Design review of a minibinder against a Streptomycetaceae hemerythrin-like protein

The target is a hemerythrin-like domain-containing protein from Streptomycetaceae, and the sequence used here may be a single domain of it. The site lies mainly along a helical stretch near its C-terminus, where nonpolar side chains sit beside charged ones, and it takes in parts of a preceding loop and a neighbouring helix.

Target sequence: MGHGGDVIQELTTDHREVDELFGQFEDALPGSADRKRLVDAITIELVRHSVAEEMHLYPAVREHLEEGDALADKEIADHARVEQLLKDLEERAPDDTDFDRLVVKLKTEVTSHVDDEENHLFPQLRNHVHSYILESLGEKVREAKKTAPTRPHPAAPSKPPANRLLAPGLGLVDRARDYVTGRGR

The starting design is a 70-residue minibinder: MSLAERFNRLSERGMYYAGKYLGGNDNPSYRAIAKAAAEEMIAILDQLDSPEAREFRDALQQQYDAVFNQ

Here is the predicted structure of the unmutated complex.
Amino acid sequence: MGHGGDVIQELTTDHREVDELFGQFEDALPGSADRKRLVDAITIELVRHSVAEEMHLYPAVREHLEEGDALADKEIADHARVEQLLKDLEERAPDDTDFDRLVVKLKTEVTSHVDDEENHLFPQLRNHVHSYILESLGEKVREAKKTAPTRPHPAAPSKPPANRLLAPGLGLVDRARDYVTGRGR
Amino acid sequence: MSLAERFNRLSERGMYYAGKYLGGNDNPSYRAIAKAAAEEMIAILDQLDSPEAREFRDALQQQYDAVFNQ
Repeated sequence: MGHGGDVIQELTTDHREVDELFGQFEDALPGSADRKRLVDAITIELVRHSVAEEMHLYPAVREHLEEGDALADKEIADHARVEQLLKDLEERAPDDTDFDRLVVKLKTEVTSHVDDEENHLFPQLRNHVHSYILESLGEKVREAKKTAPTRPHPAAPSKPPANRLLAPGLGLVDRARDYVTGRGR
Repeated sequence: MSLAERFNRLSERGMYYAGKYLGGNDNPSYRAIAKAAAEEMIAILDQLDSPEAREFRDALQQQYDAVFNQ
């Protein structure tokens, strides 16, 4: 398994990489700089992943699946809860008494969201959407992740066309901030 | 306050007011605040004197021009 292929393969690979990062977090010493570095890495991967889903996957869900609007709205609501947790963690020191508790809440929300996508949403896409569309969506998601935000922006739009217009600009500023602050290195 | 902390605060302030301005709120104060924040961010990137900072500076200058000089 690896990046590439259709949208389901690409996003499932992201999910496994985030799983690995949560595992590394749990192995790192509480209060350590390593735990902060790992939460930052988790944030970068989750935000890039979630924005790409909002830009391309969920619009396709609305278009191709019979209950698509309800399915997409549910996944976007999950993203909003996750993004607020990521925002609460962004400037929090790793030795703060709430830091580890917030990461546990984050992992719980992410695990539930991923299970729903992999066990309910993705099988419906496989069953109702032509494989060439799923391949095309894979390409779009990979491209979107290259310029997506790397920091949580809970007030930013979660639907096209606004999110496609604004995400690359937010991504530029986020990457400049990451460079200047050393975040994600 | 470090340059990094200052850059972070300018980024938060600039994105907030730019979002208001670009979202259709034609308040001249919001435009002015966003513009000033972006200008100071560009100045900080100029101070860093590295190839990476120059790339970010140039990209941010292009966005600044598209938003504020049109």

All structures and outcomes described here are computer predictions, based on how a model rates the interface, and none is measured.

The starting binder engages the target through its first and third helices. On helix 1, Ala4 and Phe7 lie against the target's Val180 and its neighbours, while Asn8, Ser11 and Glu12 gather around the target's Arg177, and Met15 reaches toward the target's Leu170. The binder's loop residue Ser50 hydrogen bonds to the target's Tyr179, and on helix 3, Glu52, Phe56 and Ala59 cover the target from Tyr179 to Leu172. Each variant makes one swap in the parent, meaning the best design at that point.

E12D, on helix 1, underperforms the parent in silico. Glutamate forms salt bridges with the target's Lys87 and Arg177, close to the like-charged Glu90, and also rests against the arginine. Aspartate, one methylene shorter, keeps the bridges but loses that close fit, which suggests that reach matters as well as charge. Contacts gained elsewhere do not rescue the variant.

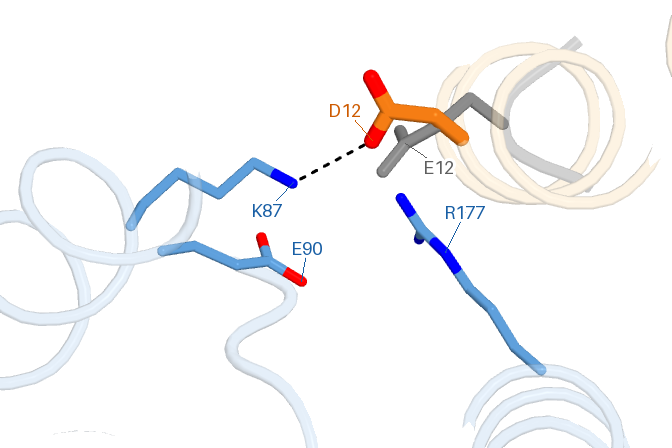
The E12D swap is shown with the old side chain in gray, the new one in orange, and the target's Lys87, Glu90 and Arg177 in blue. Only one of the repeated predictions is pictured each time, with dashes for its possible hydrogen bonds; some don't hold up in repeat predictions, and the text doesn't count them.

L22V, further along helix 1, comes out behind in the prediction. Leucine has no consistent partner in the parent, whereas valine meets the target's Leu166. The binder also gains contacts with the target's Ala155 and Gly169 and loses its contact with Thr181. These changes do not explain the decline.

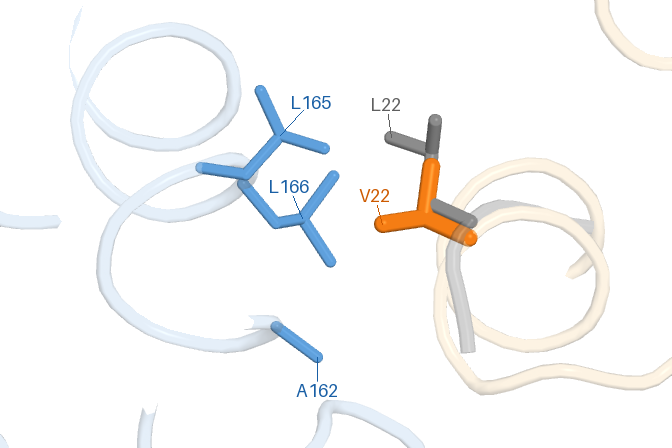
L22V is shown near the target's Ala162, Leu165 and Leu166, with the old binder laid onto the new pose.

With L48H, on helix 2, the design is less likely to bind, by the model. Leucine only grazes the target's Tyr179 and Val180. Histidine sits against Tyr179, and the binder's Glu52 gains a salt bridge to the target's Arg185. Since the interface gains contacts, the cost may lie within the binder, where a polar ring could be a poor substitute for leucine.

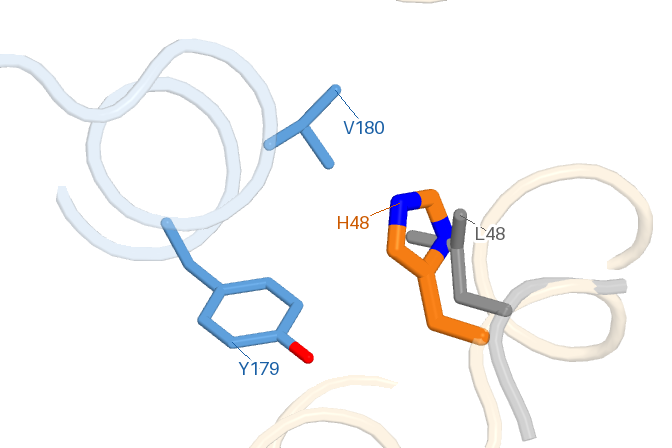
L48H appears beside the target's Tyr179 and Val180.

Q63L, on helix 3, outperforms the parent in silico. Glutamine makes only glancing contact with the target's Leu172, while leucine settles against it. The likely benefit is that the paired nonpolar side chains shield each other from water. This variant becomes the parent.

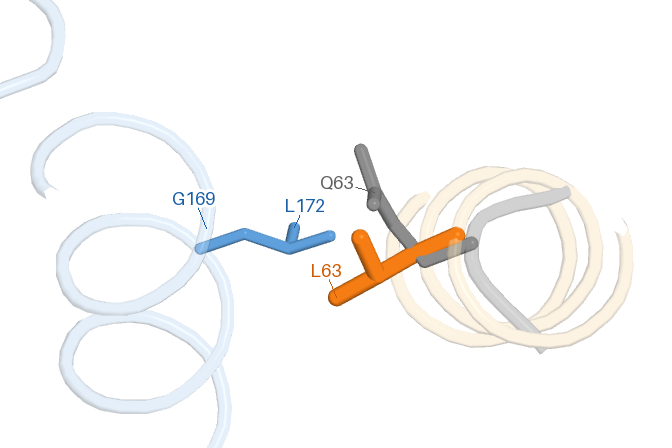
Q63L is drawn with the target's Gly169 and Leu172.

E52W, near the start of helix 3, falls far behind in the prediction. Glutamate lies against the target's Tyr179, but with tryptophan the model cannot place the binder reliably. The large indole ring may not fit, although there are no dependable new contacts to confirm this.

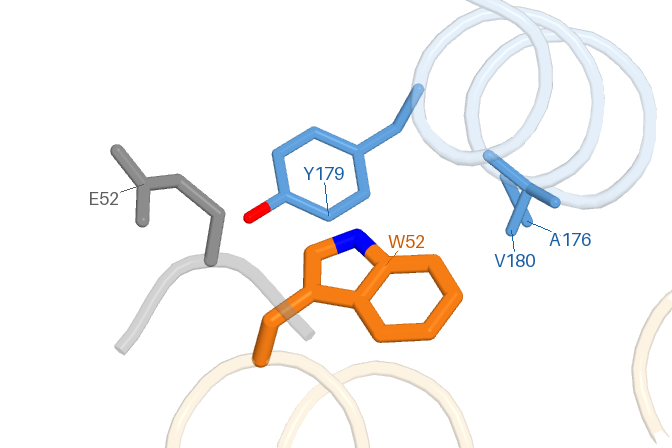
E52W is shown alongside the target's Ala176, Tyr179 and Val180.

E12I underperforms in silico. Isoleucine cannot form glutamate's salt bridges to the target's Lys87 and Arg177, and it hardly reaches the arginine. Removing the charge near the target's Glu90 is apparently too little compensation. Together with E12D, this suggests that the position needs both a negative charge and glutamate's length.

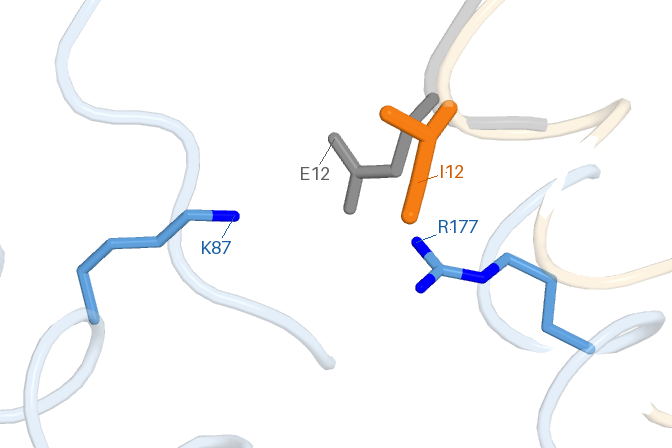
E12I appears with the target's Lys87 and Arg177.

F56M, on helix 3, makes the design far less likely to bind, by the model. Phenylalanine spans the target's Leu172, Arg175, Ala176 and Tyr179, and methionine keeps all of these except Leu172. The binder's Glu12 also ends up near the target's like-charged Glu91. A broad, rigid ring probably fills this surface in a way that a thin, flexible chain cannot, even though both are hydrophobic.

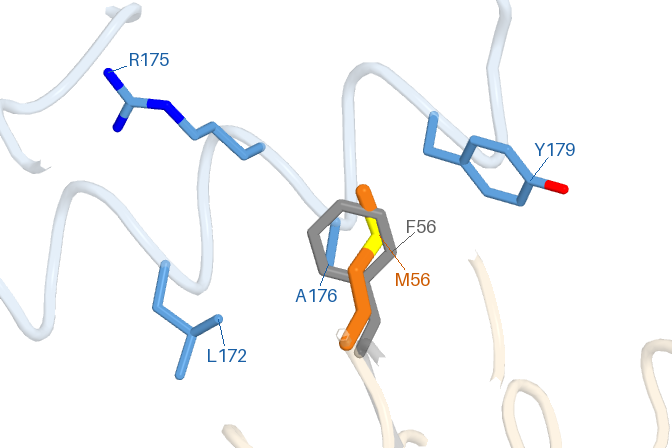
F56M is shown against the target's Leu172, Arg175, Ala176 and Tyr179.

N8S, on helix 1, comes out ahead in the prediction. Serine preserves asparagine's hydrogen bond to the target's Arg177 and also fits closely against it, perhaps because a smaller side chain allows a nearer approach. The gain comes even though the binder's Glu12 loses its bridge to the target's Lys87 and sits near Glu91. Ser8 joins Leu63 in the parent.

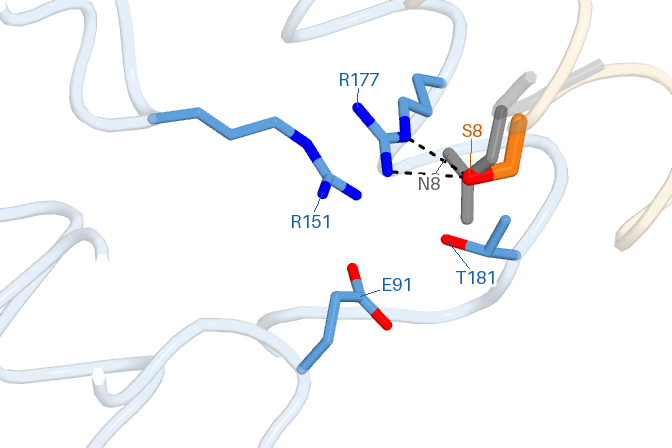
N8S is drawn among the target's Glu91, Arg151, Arg177 and Thr181.

F7R, on helix 1, underperforms by a wide margin in silico. Phenylalanine covers the target's Ala176, Arg177 and Val180, whereas the arginine variant yields no trustworthy bound arrangement. A plausible reading is that the swap strips away nonpolar cover while bringing a positive charge up to the target's own arginine.

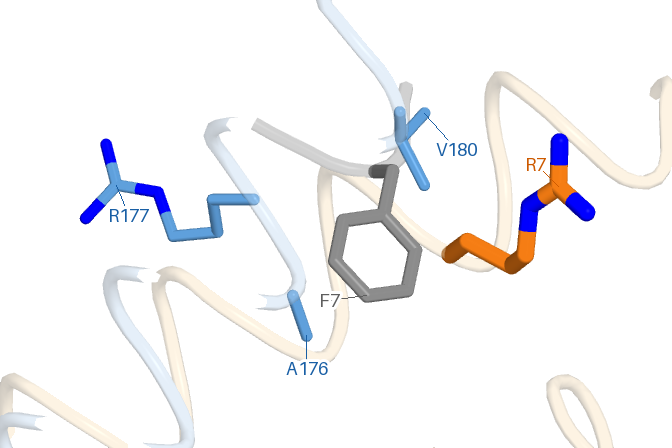
F7R appears beside the target's Ala176, Arg177 and Val180.

E52P comes out about level with the parent in the prediction. Proline touches the target's Tyr179 as glutamate does, and it is often tolerated in the first turn of a helix. The charge here seems dispensable, which points to bulk as the problem with tryptophan. The parent keeps Glu52.

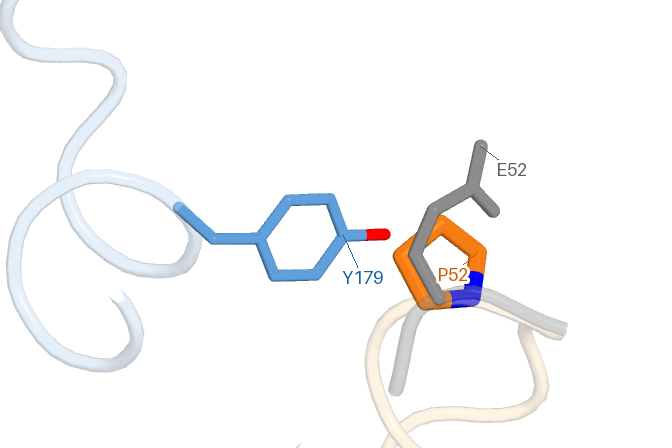
E52P is shown next to the target's Tyr179.

With M15Q, on helix 1, the design is more likely to bind, by the model. Methionine rests against the target's His153, Leu170 and Val173. Glutamine gives up His153, keeps the others, and hydrogen bonds to the target's Asp174 and the backbone of Leu170. Its amide can both donate and accept hydrogen bonds, which appears to suit this partly polar spot. The binder's Glu12 also regains its bridge to the target's Lys87, and the binder's Leu22 meets the target's Leu166. The swap is carried forward.

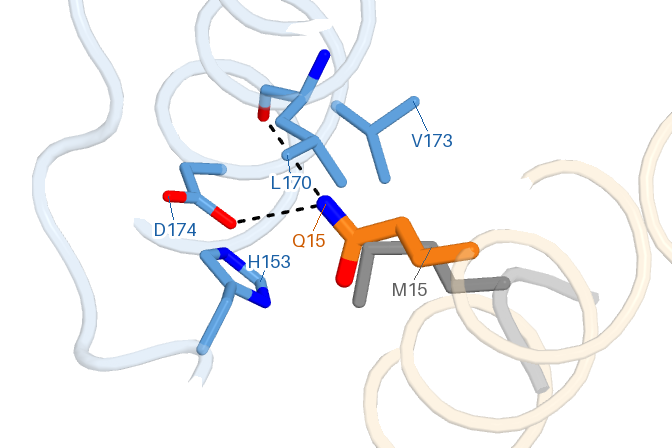
M15Q is drawn with the target's His153, Leu170, Val173 and Asp174.

Q15E comes out behind this new parent in the prediction. Glutamate hydrogen bonds to the target's His153 and still touches Leu170, but it loses Val173 and the bonds to Asp174 and the Leu170 backbone. The shape is nearly unchanged, so the probable cause is that a carboxylate lacks the amide's donor group and is repelled by the aspartate.

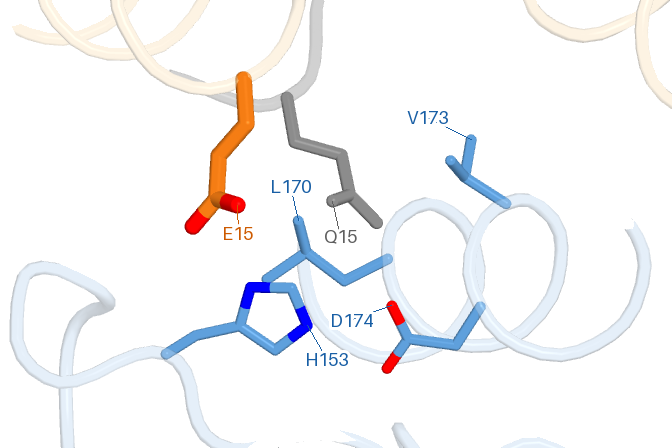
Q15E appears among the target's His153, Leu170, Val173 and Asp174.

S11D, on helix 1, heavily underperforms in silico. Serine simply lies against the target's Arg177. Aspartate adds a salt bridge to it, but also puts negative charge near the target's Asp174. Meanwhile the binder's Glu12 loses its bridge to the target's Lys87 and its close fit with Arg177, and the binder's Gln15 loses its bond to the target's backbone. Repulsion and disturbed neighbours seem to cost much more than the new bridge brings.

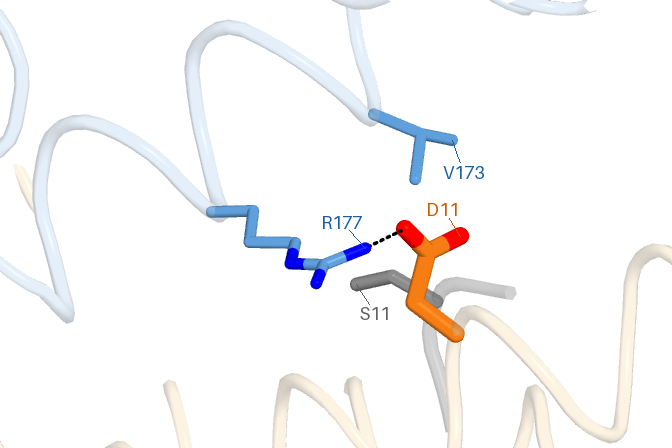
S11D is shown with the target's Val173 and Arg177.

S8Y leaves the design much less likely to bind, by the model. Serine tucks against the target's Arg177 and hydrogen bonds to it, while tyrosine leaves the binder's placement uncertain. Both carry a hydroxyl, so size is the likely difficulty, in keeping with serine's advantage over asparagine.

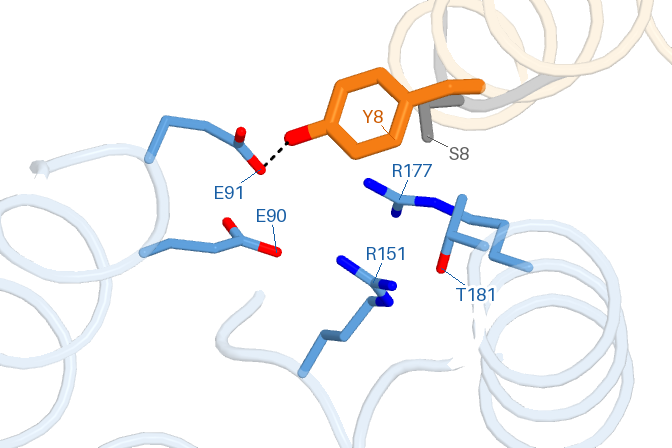
S8Y is drawn near the target's Glu90, Glu91, Arg151, Arg177 and Thr181.

G23L, at the end of helix 1, outperforms the parent in silico. Glycine has no side chain and makes no lasting contact with the target. Leucine reaches the target's Pro157, Ala162 and Leu166, presumably extending the buried nonpolar surface while the existing contacts hold. This variant becomes the parent.

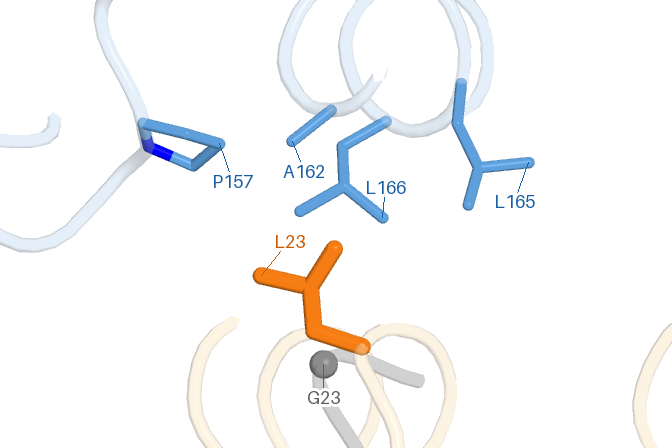
G23L appears beside the target's Pro157, Ala162, Leu165 and Leu166.

Q15E, now made in the parent carrying Leu23, again comes out behind in the prediction. Glutamate trades the hydrogen bonds with the target's Leu170 and Asp174 for a bond to His153, as before. In addition, the binder's Leu23 loses the target's Pro157, and its Phe56 loses the target's Leu172. The preference for the amide appears to hold in both backgrounds.

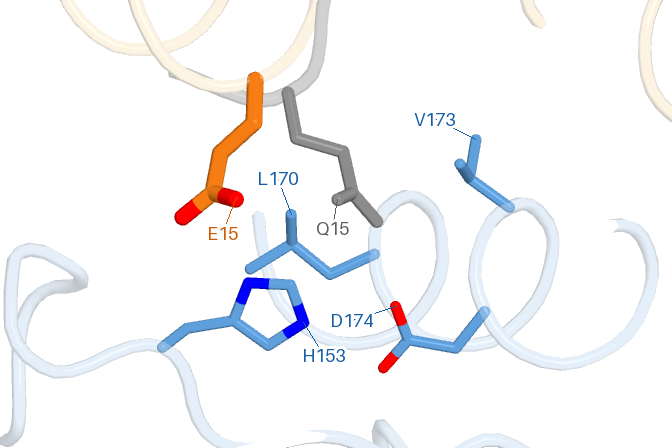
Q15E is shown with the target's His153, Leu170, Val173 and Asp174.

L60G, on helix 3, leaves the design about as likely to bind, by the model. Leucine only skims the target's Leu172 and Val173, and glycine retains a faint contact with Leu172. The side chain seems to contribute little to the interface, and the parent keeps Leu60.

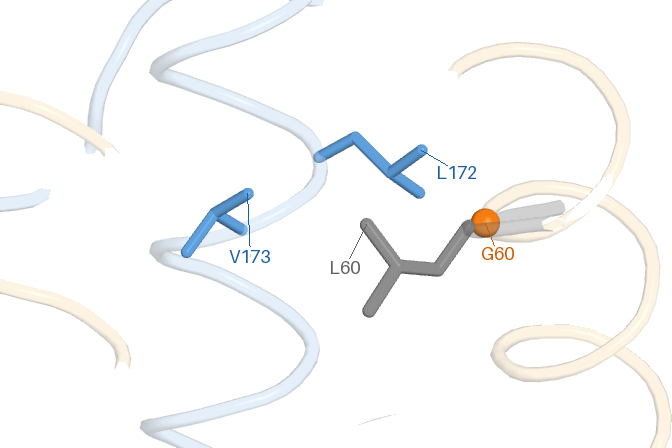
L60G is drawn near the target's Leu172 and Val173.

The best design overall combines N8S, M15Q, G23L and Q63L. It comes out far ahead of the starting design in the prediction, and its interface is modelled with confidence.

Final sequence: MSLAERFSRLSERGQYYAGKYLLGNDNPSYRAIAKAAAEEMIAILDQLDSPEAREFRDALQQLYDAVFNQ

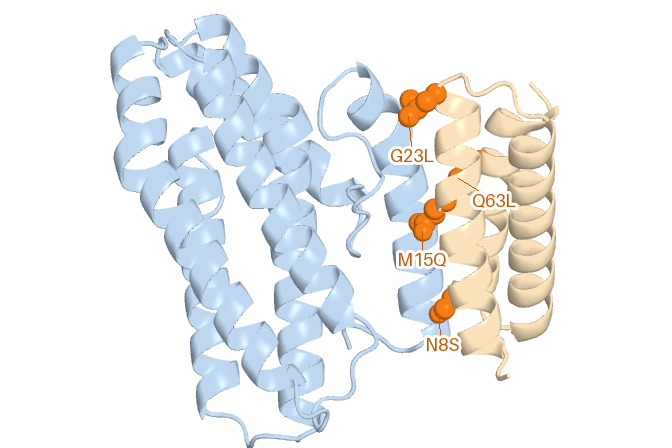
The whole final complex is shown with the target in pale blue, the binder in pale orange, and the side chains that differ from the start as orange spheres.

Against this target, the predictions favor nonpolar cover around a closely fitted polar cluster. Phenylalanine is preferred at binder positions 7 and 56, the former over the target's Ala176, Arg177 and Val180, and the latter across Leu172, Arg175, Ala176 and Tyr179. Leucines extend that cover, from binder position 63 to the target's Leu172 and from position 23 to the target's Pro157, Ala162 and Leu166. Within the polar cluster, the model favors a small hydrogen-bonding residue, serine, at position 8 and a long acidic one, glutamate, at position 12, both engaging the target's Arg177. At position 15 it favors a neutral amide that can bond to the target's Asp174 and Leu170 backbone.

The predictions argue most strongly against bulky aromatics at binder positions 8 and 52, arginine at 7, methionine at 56 and aspartate at 11. They also disfavor glutamate at 15, aspartate or isoleucine at 12, valine at 22 and histidine at 48, while tolerating proline at 52 and glycine at 60. An added contact does not by itself improve predicted binding, and new negative charge near the target's Asp174 is best avoided even when it offers a salt bridge to Arg177.